The target is a fibrinogen C-terminal domain-containing protein from the mussel Mytilus, possibly a single domain of it: MPREPAYYCVPLPIKLSESSTRNNFIHLLTSTGNYKLYIHLEDFKGNSAYAEYFEFSLGNSATHYRLEVDGYCGTAGNSMKYHNGMMFSTKDKDNDINQNSCAQIYKGAWWFKRCHSSNLNGKYLGGQHSNYAKGIIWNTWTGGFYSLKSTRMMIKRH

The starting design is a minibinder of 63 residues: MIFKAGDREIEVRRDPDDPNVVIMAQHTPEEPPADEVVEDEQTVAAKAQIKLMELANEIAKEQ

Structure prediction before any mutation:
């Protein structure tokens, strides 16, 4: 994690759609806290990128760790936006909105939807490969055919 | 806590310098892995991710 990054992320105002407004009220009643989320990514060529979410809410086990993210800033692109509002799925617990289990198809555990734009718990495939989206991916940065070298996820309570 | 997911090590911990921060970091070998048949890799990664989320929930209770 850089000690003093060259760019300060500026917090963005929270914007809610009409459907988001109803779901946001329900989420606030079931979340365990308000956090900031920071993700650091490294590829096999010495490049790094990051994503920061100034608003990150996480539910408990009873809500299957339902996630809300907002206030994106960073260099990796906003792959987590796709997952906003989803419950956490594992191979044994299918909480996605896909007809089949994304976690079983893509070999991971994540806040799958139909299925994902990110998955830091995917299969370690070591860089460029032919297994679309089955690796450790951040689609907006390195795409679905590249499995990352290292990742760091930091959750900070406000 | 250290989780061994195939050739990866995944560390999940509270930040020793900031009690409001929890961290999950994974380190992979420099060489790409040679096979895809390491059982339990994704199960171990899922357990590590759940541990991180539980640590986050623990710091939320410590208000």
């Amino acid at each position: 994690m850089p000690r003093e990054p060259a760019y300060y992320c500026v917090p963005l105002p929270i914007k809610l759609s009409e459907s988001s407004t109803r779901n946001n009220f329900i989420h606030l009643l079931t979340s365990t806290g308000n956090y900031k989320l920071y993700i650091h990514l490294e590829d096999f060529k010495g490049n790094s990128a990051y994503a920061e979410y100034f608003e990150f809410s996480l539910g408990n086990s009873a809500t299957h760790y339902r996630l809300e993210v907002d206030g994106y800033c960073g260099t990796a692109g906003n792959s987590m936006k796709y997952h906003n509002g989803m419950m956490f799925s594992t191979k044994d617990k299918d909480n996605d909105i896909n007809q089949n289990s994304c976690a079983q198809i893509y070999k991971g555990a994540w806040w799958f939807k139909r299925c994902h734009s990110s998955n830091l718990n995917g299969k370690y495939l070591g860089g460029q490969h032919s297994n679309y989206a089955k690796g450790i991916i951040w689609n907006t940065w390195t795409g679905g055919f590249y499995s990352l070298k290292s990742t760091r996820m930091m959750i900070k309570r406000h | 806590m250290i989780f061994k997911a195939g050739d990866r090590e995944i560390e999940v911990r509270r930040d020793p310098d900031d009690p409001n921060v929890v961290i999950m970091a994974q380190h992979t070998p420099e060489e790409p892995p040679a096979d895809e048949v390491v059982e339990d890799e994704q199960t171990v990664a899922a357990k590590a991710q759940i541990k991180l989320m539980e640590l986050a929930n623990e710091i939320a209770k410590e208000q």

The site has two parts. The target's strand from Thr151 to Arg157 pairs with the binder's third strand, largely through backbone hydrogen bonds. Beside it, the binder's helix lies across a largely hydrophobic surface formed by the target's Tyr35, Leu58, Tyr65, Phe88 and Trp111, and reaches its loops around Lys107 and from Leu120 to Tyr124.

Every structure and every effect on binding described here is computed, not measured. Each mutant is made from the incumbent, the best design so far, and compared with it.

Pro33 to Ile, in the loop before the binder's helix, is predicted to leave binding about the same. Neither residue makes a lasting contact with the target, so the branched hydrophobic side chain has no evident partner. The starting design remains the incumbent.

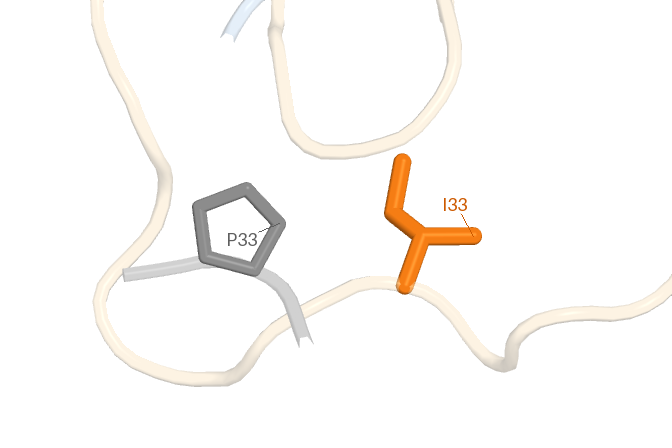
Pro33 to Ile, with the old binder laid onto the new pose, the old side chain gray and the new one orange; target residues, blue in these close-ups, are too distant to appear. These views use one predicted model apiece and draw its polar contacts as dashes; the text counts only contacts that most of the models share.

Pro33 to Lys is also computed to be neutral. The lysine likewise finds no partner, although the binder's Gln42 picks up a contact with the target's Gly122. Position 33 seems to accept greasy and charged side chains alike because it lies off the interface. Proline stays.

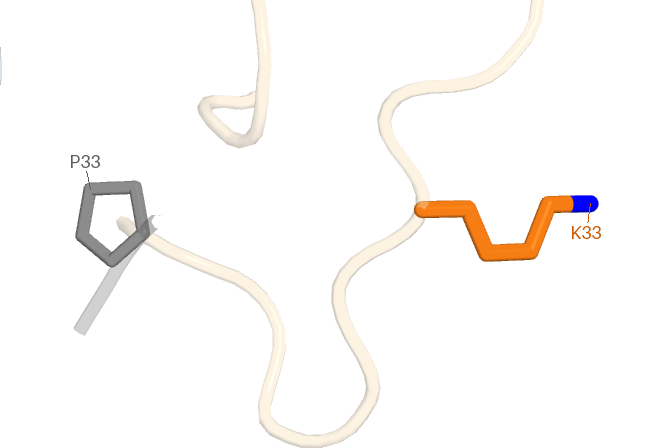
Pro33 to Lys, with the old binder laid onto the new pose and no target residue near enough to draw.

Ala56 to Lys, in the helix, has a strongly negative predicted effect. The alanine nestles against the target's Tyr35 and Ile155, and its backbone hydrogen-bonds to Tyr35. The mutant cannot be placed on the target with confidence, so its contacts are unknown. A long, charged side chain probably does not fit where a methyl group sat, and the mutation is dropped.

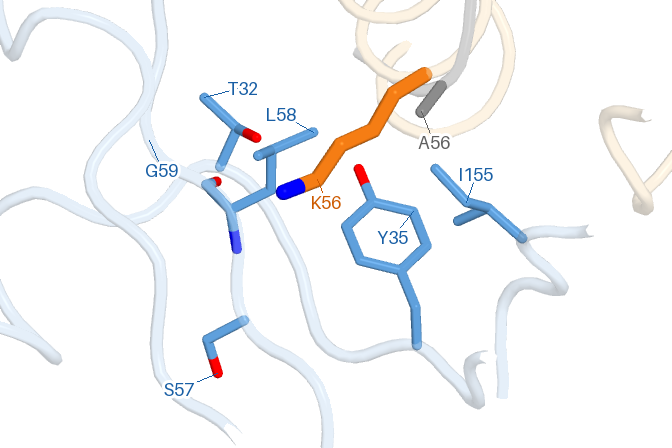
Ala56 to Lys, with the mutant laid onto the incumbent's pose near the target's Thr32, Tyr35, Leu58 and Ile155.

Ile50 to Met in the helix, together with Gln63 to Phe at the C-terminus, is predicted to weaken binding greatly. Methionine touches the target's Tyr65 and Phe88 just as isoleucine did, and phenylalanine rests on the target's Arg157, which glutamine only grazed. Elsewhere, the binder's Asn57 loses its hydrogen bond and its packing with the target's Thr32. The end of the helix may be disturbed, but neither mutation can be singled out, and neither is kept.

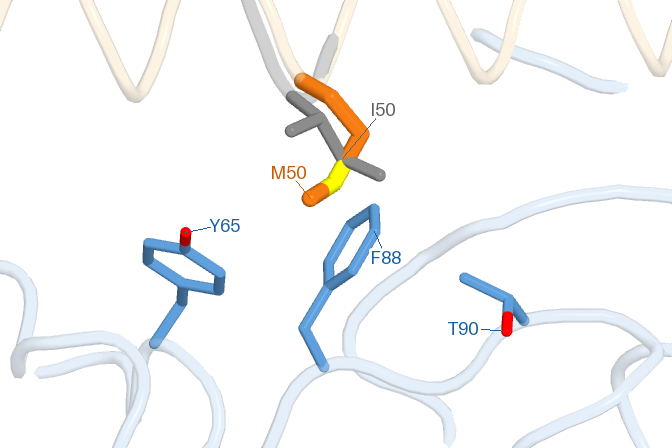
Ile50 to Met beside the target's Tyr65, Phe88 and Thr90.

The combination of Glu31 to Arg in the loop and Gln49 to Trp in the helix is computed to be highly unfavorable. Position 31 has no stable contact before or after. Tryptophan retains the glutamine's contacts with the target's Phe88 and Asn121, including the hydrogen bond, and extends to Trp110, Trp111, Leu120 and Met153. Farther along the helix, however, Ala56 loses its packing against the target's Tyr35, and the binder's Asn57 lets go of the target's Thr32. The bulky ring may lever the helix out of place, though the charge reversal could also contribute. The incumbent stands.

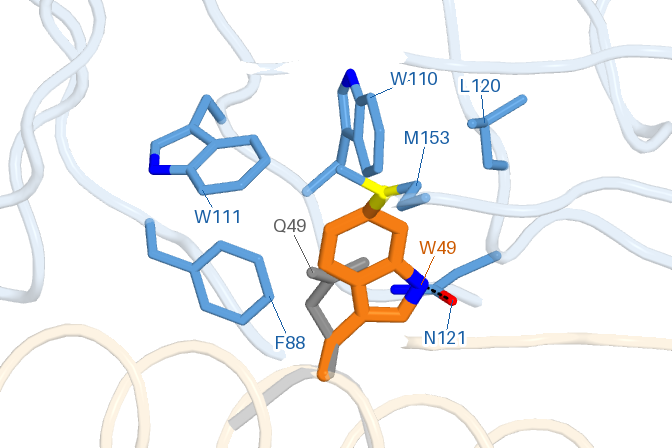
Gln49 to Trp among the target's Phe88, Trp110, Trp111, Leu120, Asn121 and Met153.

Gln42 to His, near the start of the helix, makes no appreciable predicted difference. Histidine keeps the contacts with the target's Lys107 and Gly108, adds Lys123 and hydrogen-bonds to the Gly108 backbone. The binder's Glu41 meanwhile loses its hydrogen bond to the backbone of the target's Tyr124. Gain and loss may cancel, and the histidine is not adopted.

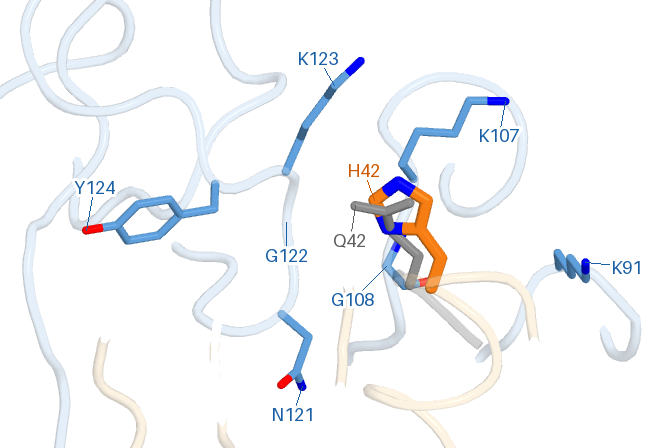
Gln42 to His near the target's Lys107, Gly108 and Lys123.

For Glu54 to Lys, in the helix, the predicted effect is negligible. Glutamate lies against the target's Tyr65 and hydrogen-bonds to it, whereas lysine only brushes the ring. That both the bond and the negative charge can go suggests that they contribute little. The incumbent is unchanged.

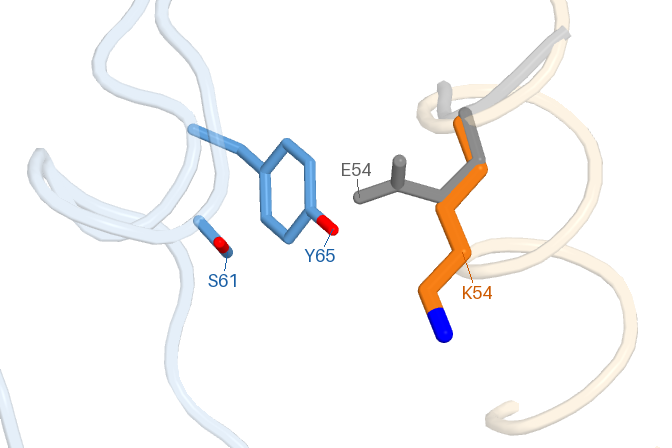
Gln-length Glu54 changed to Lys beside the target's Ser61 and Tyr65.

Gln42 to Phe with Asn57 to His, toward opposite ends of the helix, is predicted to strengthen binding. Phenylalanine covers the target's Lys107 and Gly108 and also reaches Lys123; the hydrocarbon stems of lysines can make a good bed for an aromatic ring. Histidine exchanges the asparagine's hold on the target's Thr32 for hydrogen bonds to the backbone of Leu58 and Gly59 and contact with Asn60 and Tyr65. The binder's Asn20 loses its packing against the target's Arg157, and Glu41 its bond to the target's Tyr124. Either mutation or both may supply the gain, and the pair becomes the incumbent.

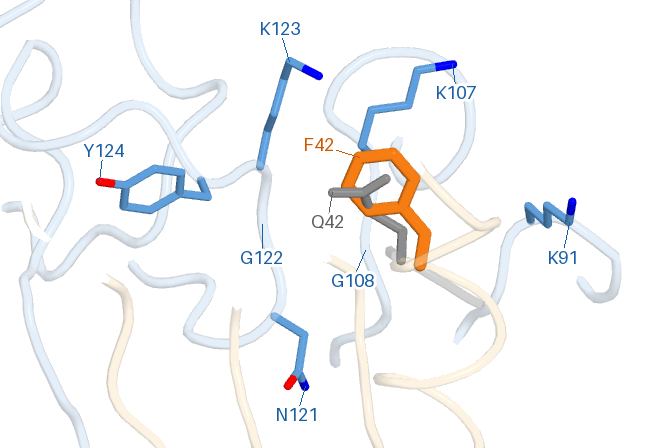
Gln42 to Phe near the target's Lys107, Gly108 and Lys123.

Arg8 to His in the second strand, with Gln63 to Glu, has a negative predicted effect. Arginine hydrogen-bonds to the backbone of the target's Gly122; the shorter histidine meets Tyr124 but does not make this bond. Glutamate scarcely meets the target's Arg157, against which the glutamine rests in this incumbent, so the opposite charges yield no salt bridge. The binder's Glu54 also loses its bond to the target's Tyr65. The cost cannot be divided between the mutations, and both are discarded.

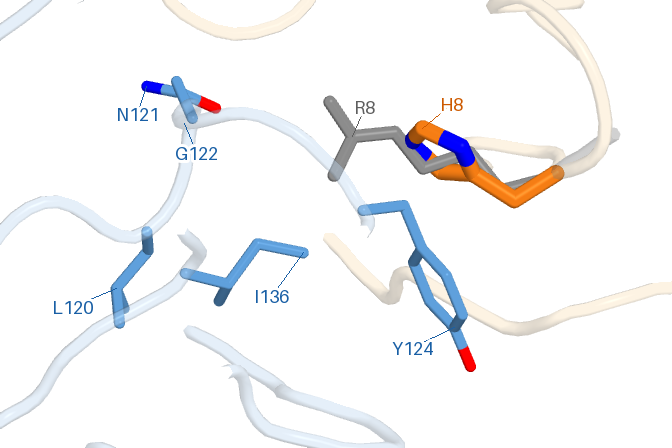
Arg8 to His near the target's Gly122, Tyr124 and Ile136.

Arg8 to Gln, combined with Gln26 to Glu in the third strand, is predicted to weaken binding severely. No reliable placement emerges for the mutant. In the incumbent, Arg8 bonds to the target's Gly122, while Gln26 pairs its backbone with the target's Thr151 and makes further hydrogen bonds to Thr151 and the Leu120 backbone. A glutamate side chain cannot donate hydrogen bonds as an amide does, so this pair plausibly removes two neighboring anchors at once. It is not carried forward.

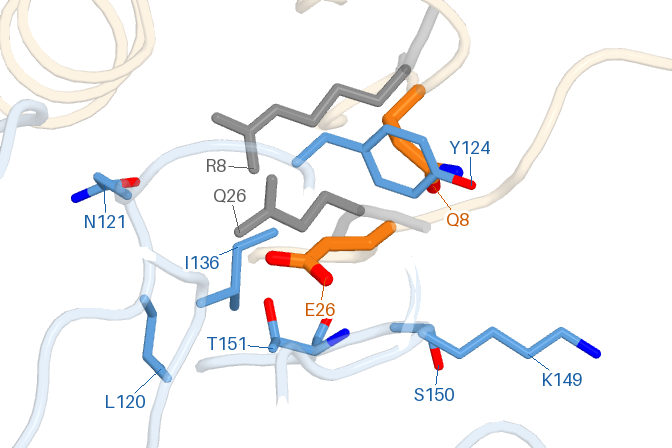
Gln26 to Glu and Arg8 to Gln, with the mutant laid onto the incumbent's pose near the target's Leu120, Tyr124, Ile136 and Thr151.

Glu54 to Asp leaves predicted binding essentially where it was. The shorter acid still hydrogen-bonds to the target's Tyr65 and also lies against it, and the binder's His57 gains contact with the target's Leu58. Together with the lysine result, this marks position 54 as tolerant. Glutamate is retained.

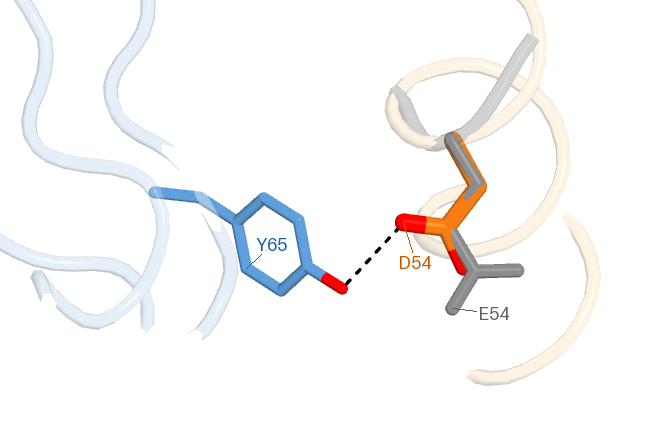
Glu54 to Asp beside the target's Tyr65.

Glu41 to Met, early in the helix, is computed to be unfavorable. Glutamate only skims the target's Tyr124, and methionine holds no contact at all. The binder's Glu39 gains a salt bridge with the target's Lys107, while its Ile50 slips off the target's Tyr65. These contacts explain little, though an acid may suit the lysine-bearing target loops better than an exposed hydrophobic group does. The mutant is set aside.

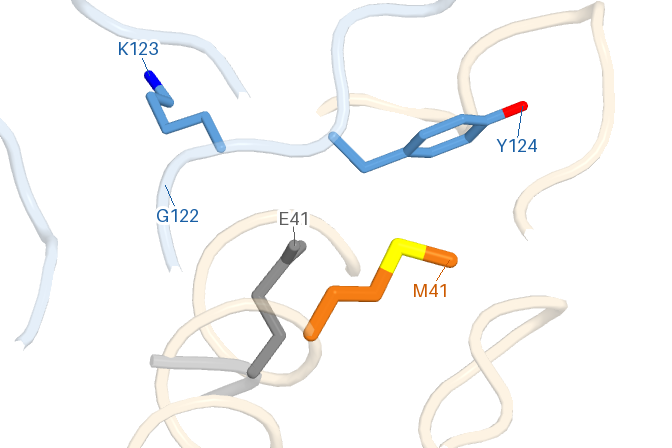
Glu41 to Met near the target's Gly122, Lys123 and Tyr124.

With Ile50 to Phe, the predicted effect is positive. The ring keeps the contacts with the target's Tyr65 and Phe88 and extends to Thr90, so a broad aromatic face appears to cover this patch better than isoleucine does. Farther away, the binder's Asn20 gains a hydrogen bond to the target's Arg157, and its His27 and Pro32 gain contacts with the target's Lys149 and Leu125, respectively. The bond from Glu54 to the target's Tyr65 is lost, again without evident harm. Phe50 joins Phe42 and His57 in the new incumbent.

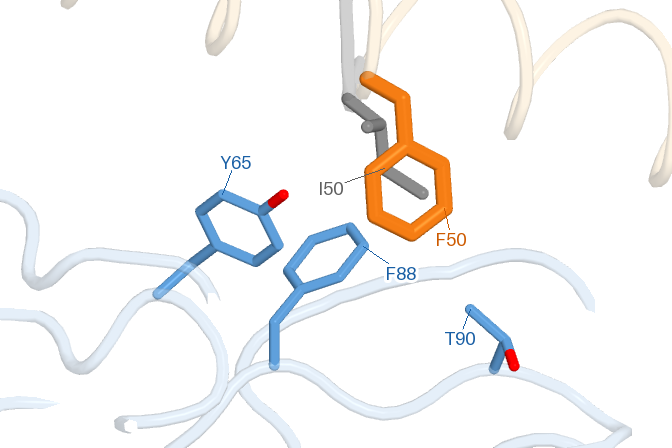
Ile50 to Phe against the target's Tyr65, Phe88 and Thr90.

Gln49 to Met is predicted to weaken binding. Methionine stays against the target's Phe88 and Asn121 and reaches Trp110 and Trp111, but gives up the hydrogen bond to Asn121. The binder's Ala46 gains contact with the target's Thr90, while its Met53, Glu41 and Pro32 lose packing against the target's Trp111, Lys123 and Leu125, respectively. As with tryptophan, added hydrophobic contact here comes with losses elsewhere, suggesting that glutamine lets the helix sit better. Gln49 stays.

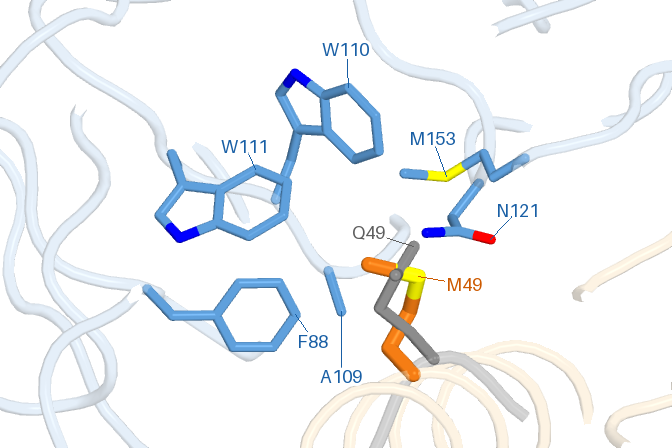
Gln49 to Met among the target's Phe88, Trp110, Trp111 and Asn121.

Pairing Gln49 to Met with Phe50 to Ile is also computed to be unfavorable. Methionine again lacks the bond to the target's Asn121, and now reaches Met153 too. The restored isoleucine makes only glancing contact with the target's Tyr65 and Phe88. Although the binder's Glu54 regains its hold on Tyr65, its His27, Thr28 and Pro29 lose contacts with the target's Lys149, Leu148 and Tyr124. A smaller neighbor does not rescue the methionine, and the incumbent holds.

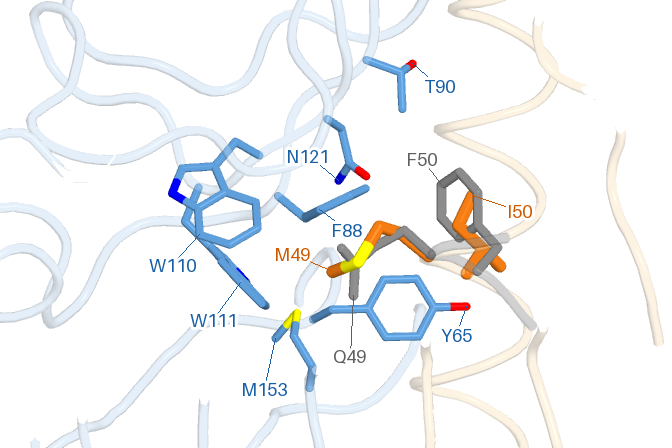
Gln49 to Met and Phe50 to Ile near the target's Tyr65, Phe88, Trp111 and Asn121.

Met24 to Gln in the third strand, again with Gln49 to Met, has a large negative predicted effect. Position 24 keeps its backbone pairing with the target's Met153, and position 49 again forfeits its hydrogen bond. The binder's Arg8 gains a bond to the target's Leu120 backbone, but its Glu41, Met53 and His57 lose interactions with the target's Lys123, Trp111 and Gly59. Since Met49 alone costs less, Gln24 seems to add a penalty that its own contacts do not explain, perhaps by disturbing the binder's internal packing. Neither mutation is kept.

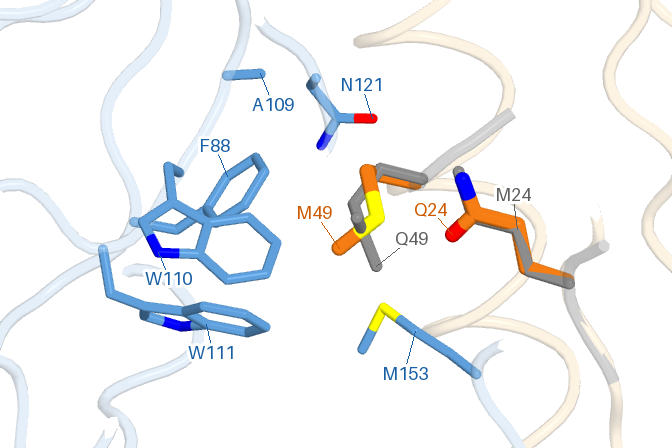
Gln49 to Met and Met24 to Gln near the target's Phe88, Trp111, Asn121 and Met153.

Pro32 to Leu in the binder's loop, with Ala56 to Ser, is computed to be strongly unfavorable. Proline lies along the target's Tyr124, Leu125 and Gly126, and leucine keeps none of these contacts. Serine preserves the backbone bond to the target's Tyr35 and the contact with Ile155, but no longer presses against Tyr35. The binder's His27, Thr28 and Glu41 also lose contacts. A looser loop, a hydroxyl in a hydrophobic niche, or both could be responsible, and the pair is rejected.

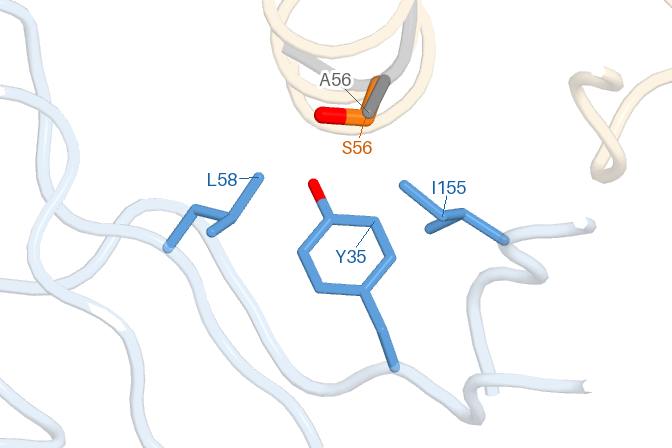
Ala56 to Ser near the target's Tyr35, Leu58 and Ile155.

For Arg8 to Phe with Pro29 to Ile, the latter in the same loop, the predicted effect is negative. Phenylalanine touches the target's Tyr124 but loses the arginine's contact with Ile136 and its bond to Gly122. Isoleucine loses the backbone hydrogen bond that proline makes to Tyr124. Nearby, the binder's Gln26 loses bonds to the target's Leu120 and Thr151, and its His27 leaves the target's Lys149. This polar network seems to depend on one or both original residues, which remain in place.

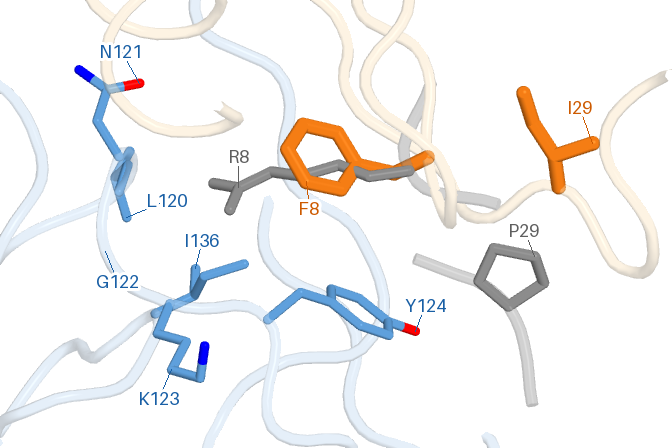
Arg8 to Phe and Pro29 to Ile near the target's Gly122, Tyr124 and Ile136.

Arg8 to Gln with Glu41 to Gln is predicted to weaken binding. Gln8 retains only the contact with the target's Tyr124. In this incumbent Glu41 forms a salt bridge with the target's Lys123, which a neutral amide cannot reproduce, and Gln41 merely grazes Tyr124. The binder's Pro29 and Pro32 lose their hold on that tyrosine as well. The two mutations are not separated, and neither is adopted.

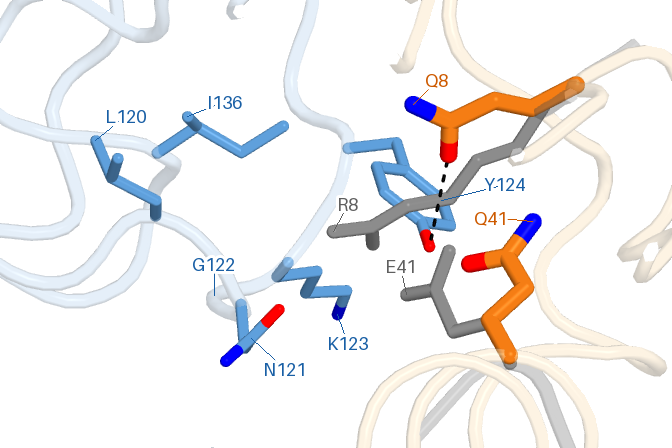
Arg8 to Gln and Glu41 to Gln near the target's Gly122, Lys123, Tyr124 and Ile136.

The best design overall carries Gln42 to Phe, Ile50 to Phe and Asn57 to His. Its modelled interface is confident, and it is predicted to bind more strongly than the starting design: MIFKAGDREIEVRRDPDDPNVVIMAQHTPEEPPADEVVEDEFTVAAKAQFKLMELAHEIAKEQ

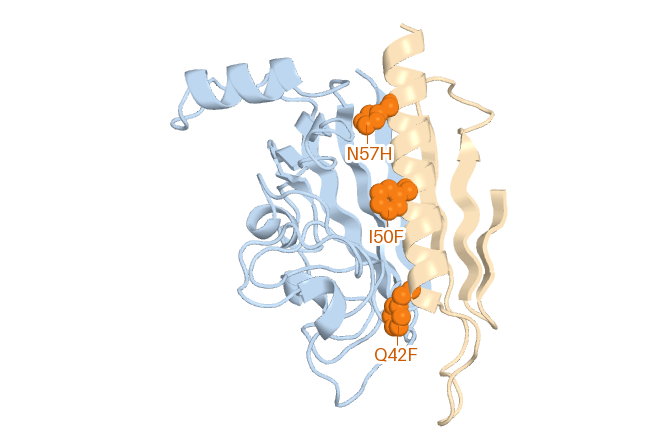
The final complex, with the target pale blue, the binder pale orange and the side chains that differ from the start as orange spheres.

Against this target, the predictions favor a paired strand beside a closely seated helix. The binder's Asn20, Val22, Met24, Gln26 and Thr28 pair their backbones with the target's strand from Arg157 to Lys149, and its Asp18 forms a salt bridge with the target's Lys156. Along the helix, the best supported preference is an aromatic ring at position 50, over the target's Tyr65, Phe88 and Thr90. The binder's Leu52 and Met53 supply further hydrophobic contact. Phe42, against the target's lysines, and His57, bonding to the target's Thr32 and Gly59 in the final model, are favored as a pair.

Position 56 appears to need a small nonpolar side chain, position 49 a glutamine bonded to the target's Asn121, and position 41 an acid near the target's Lys123. The predictions also favor keeping the binder's Arg8, Met24, Gln26, Pro29 and Pro32, although these change only alongside other mutations. Positions 33 and 54 tolerate the substitutions tried. The changes to avoid are bulk or charge at position 56, and trading polar anchors for hydrophobic side chains that gain contact locally while loosening the rest of the interface.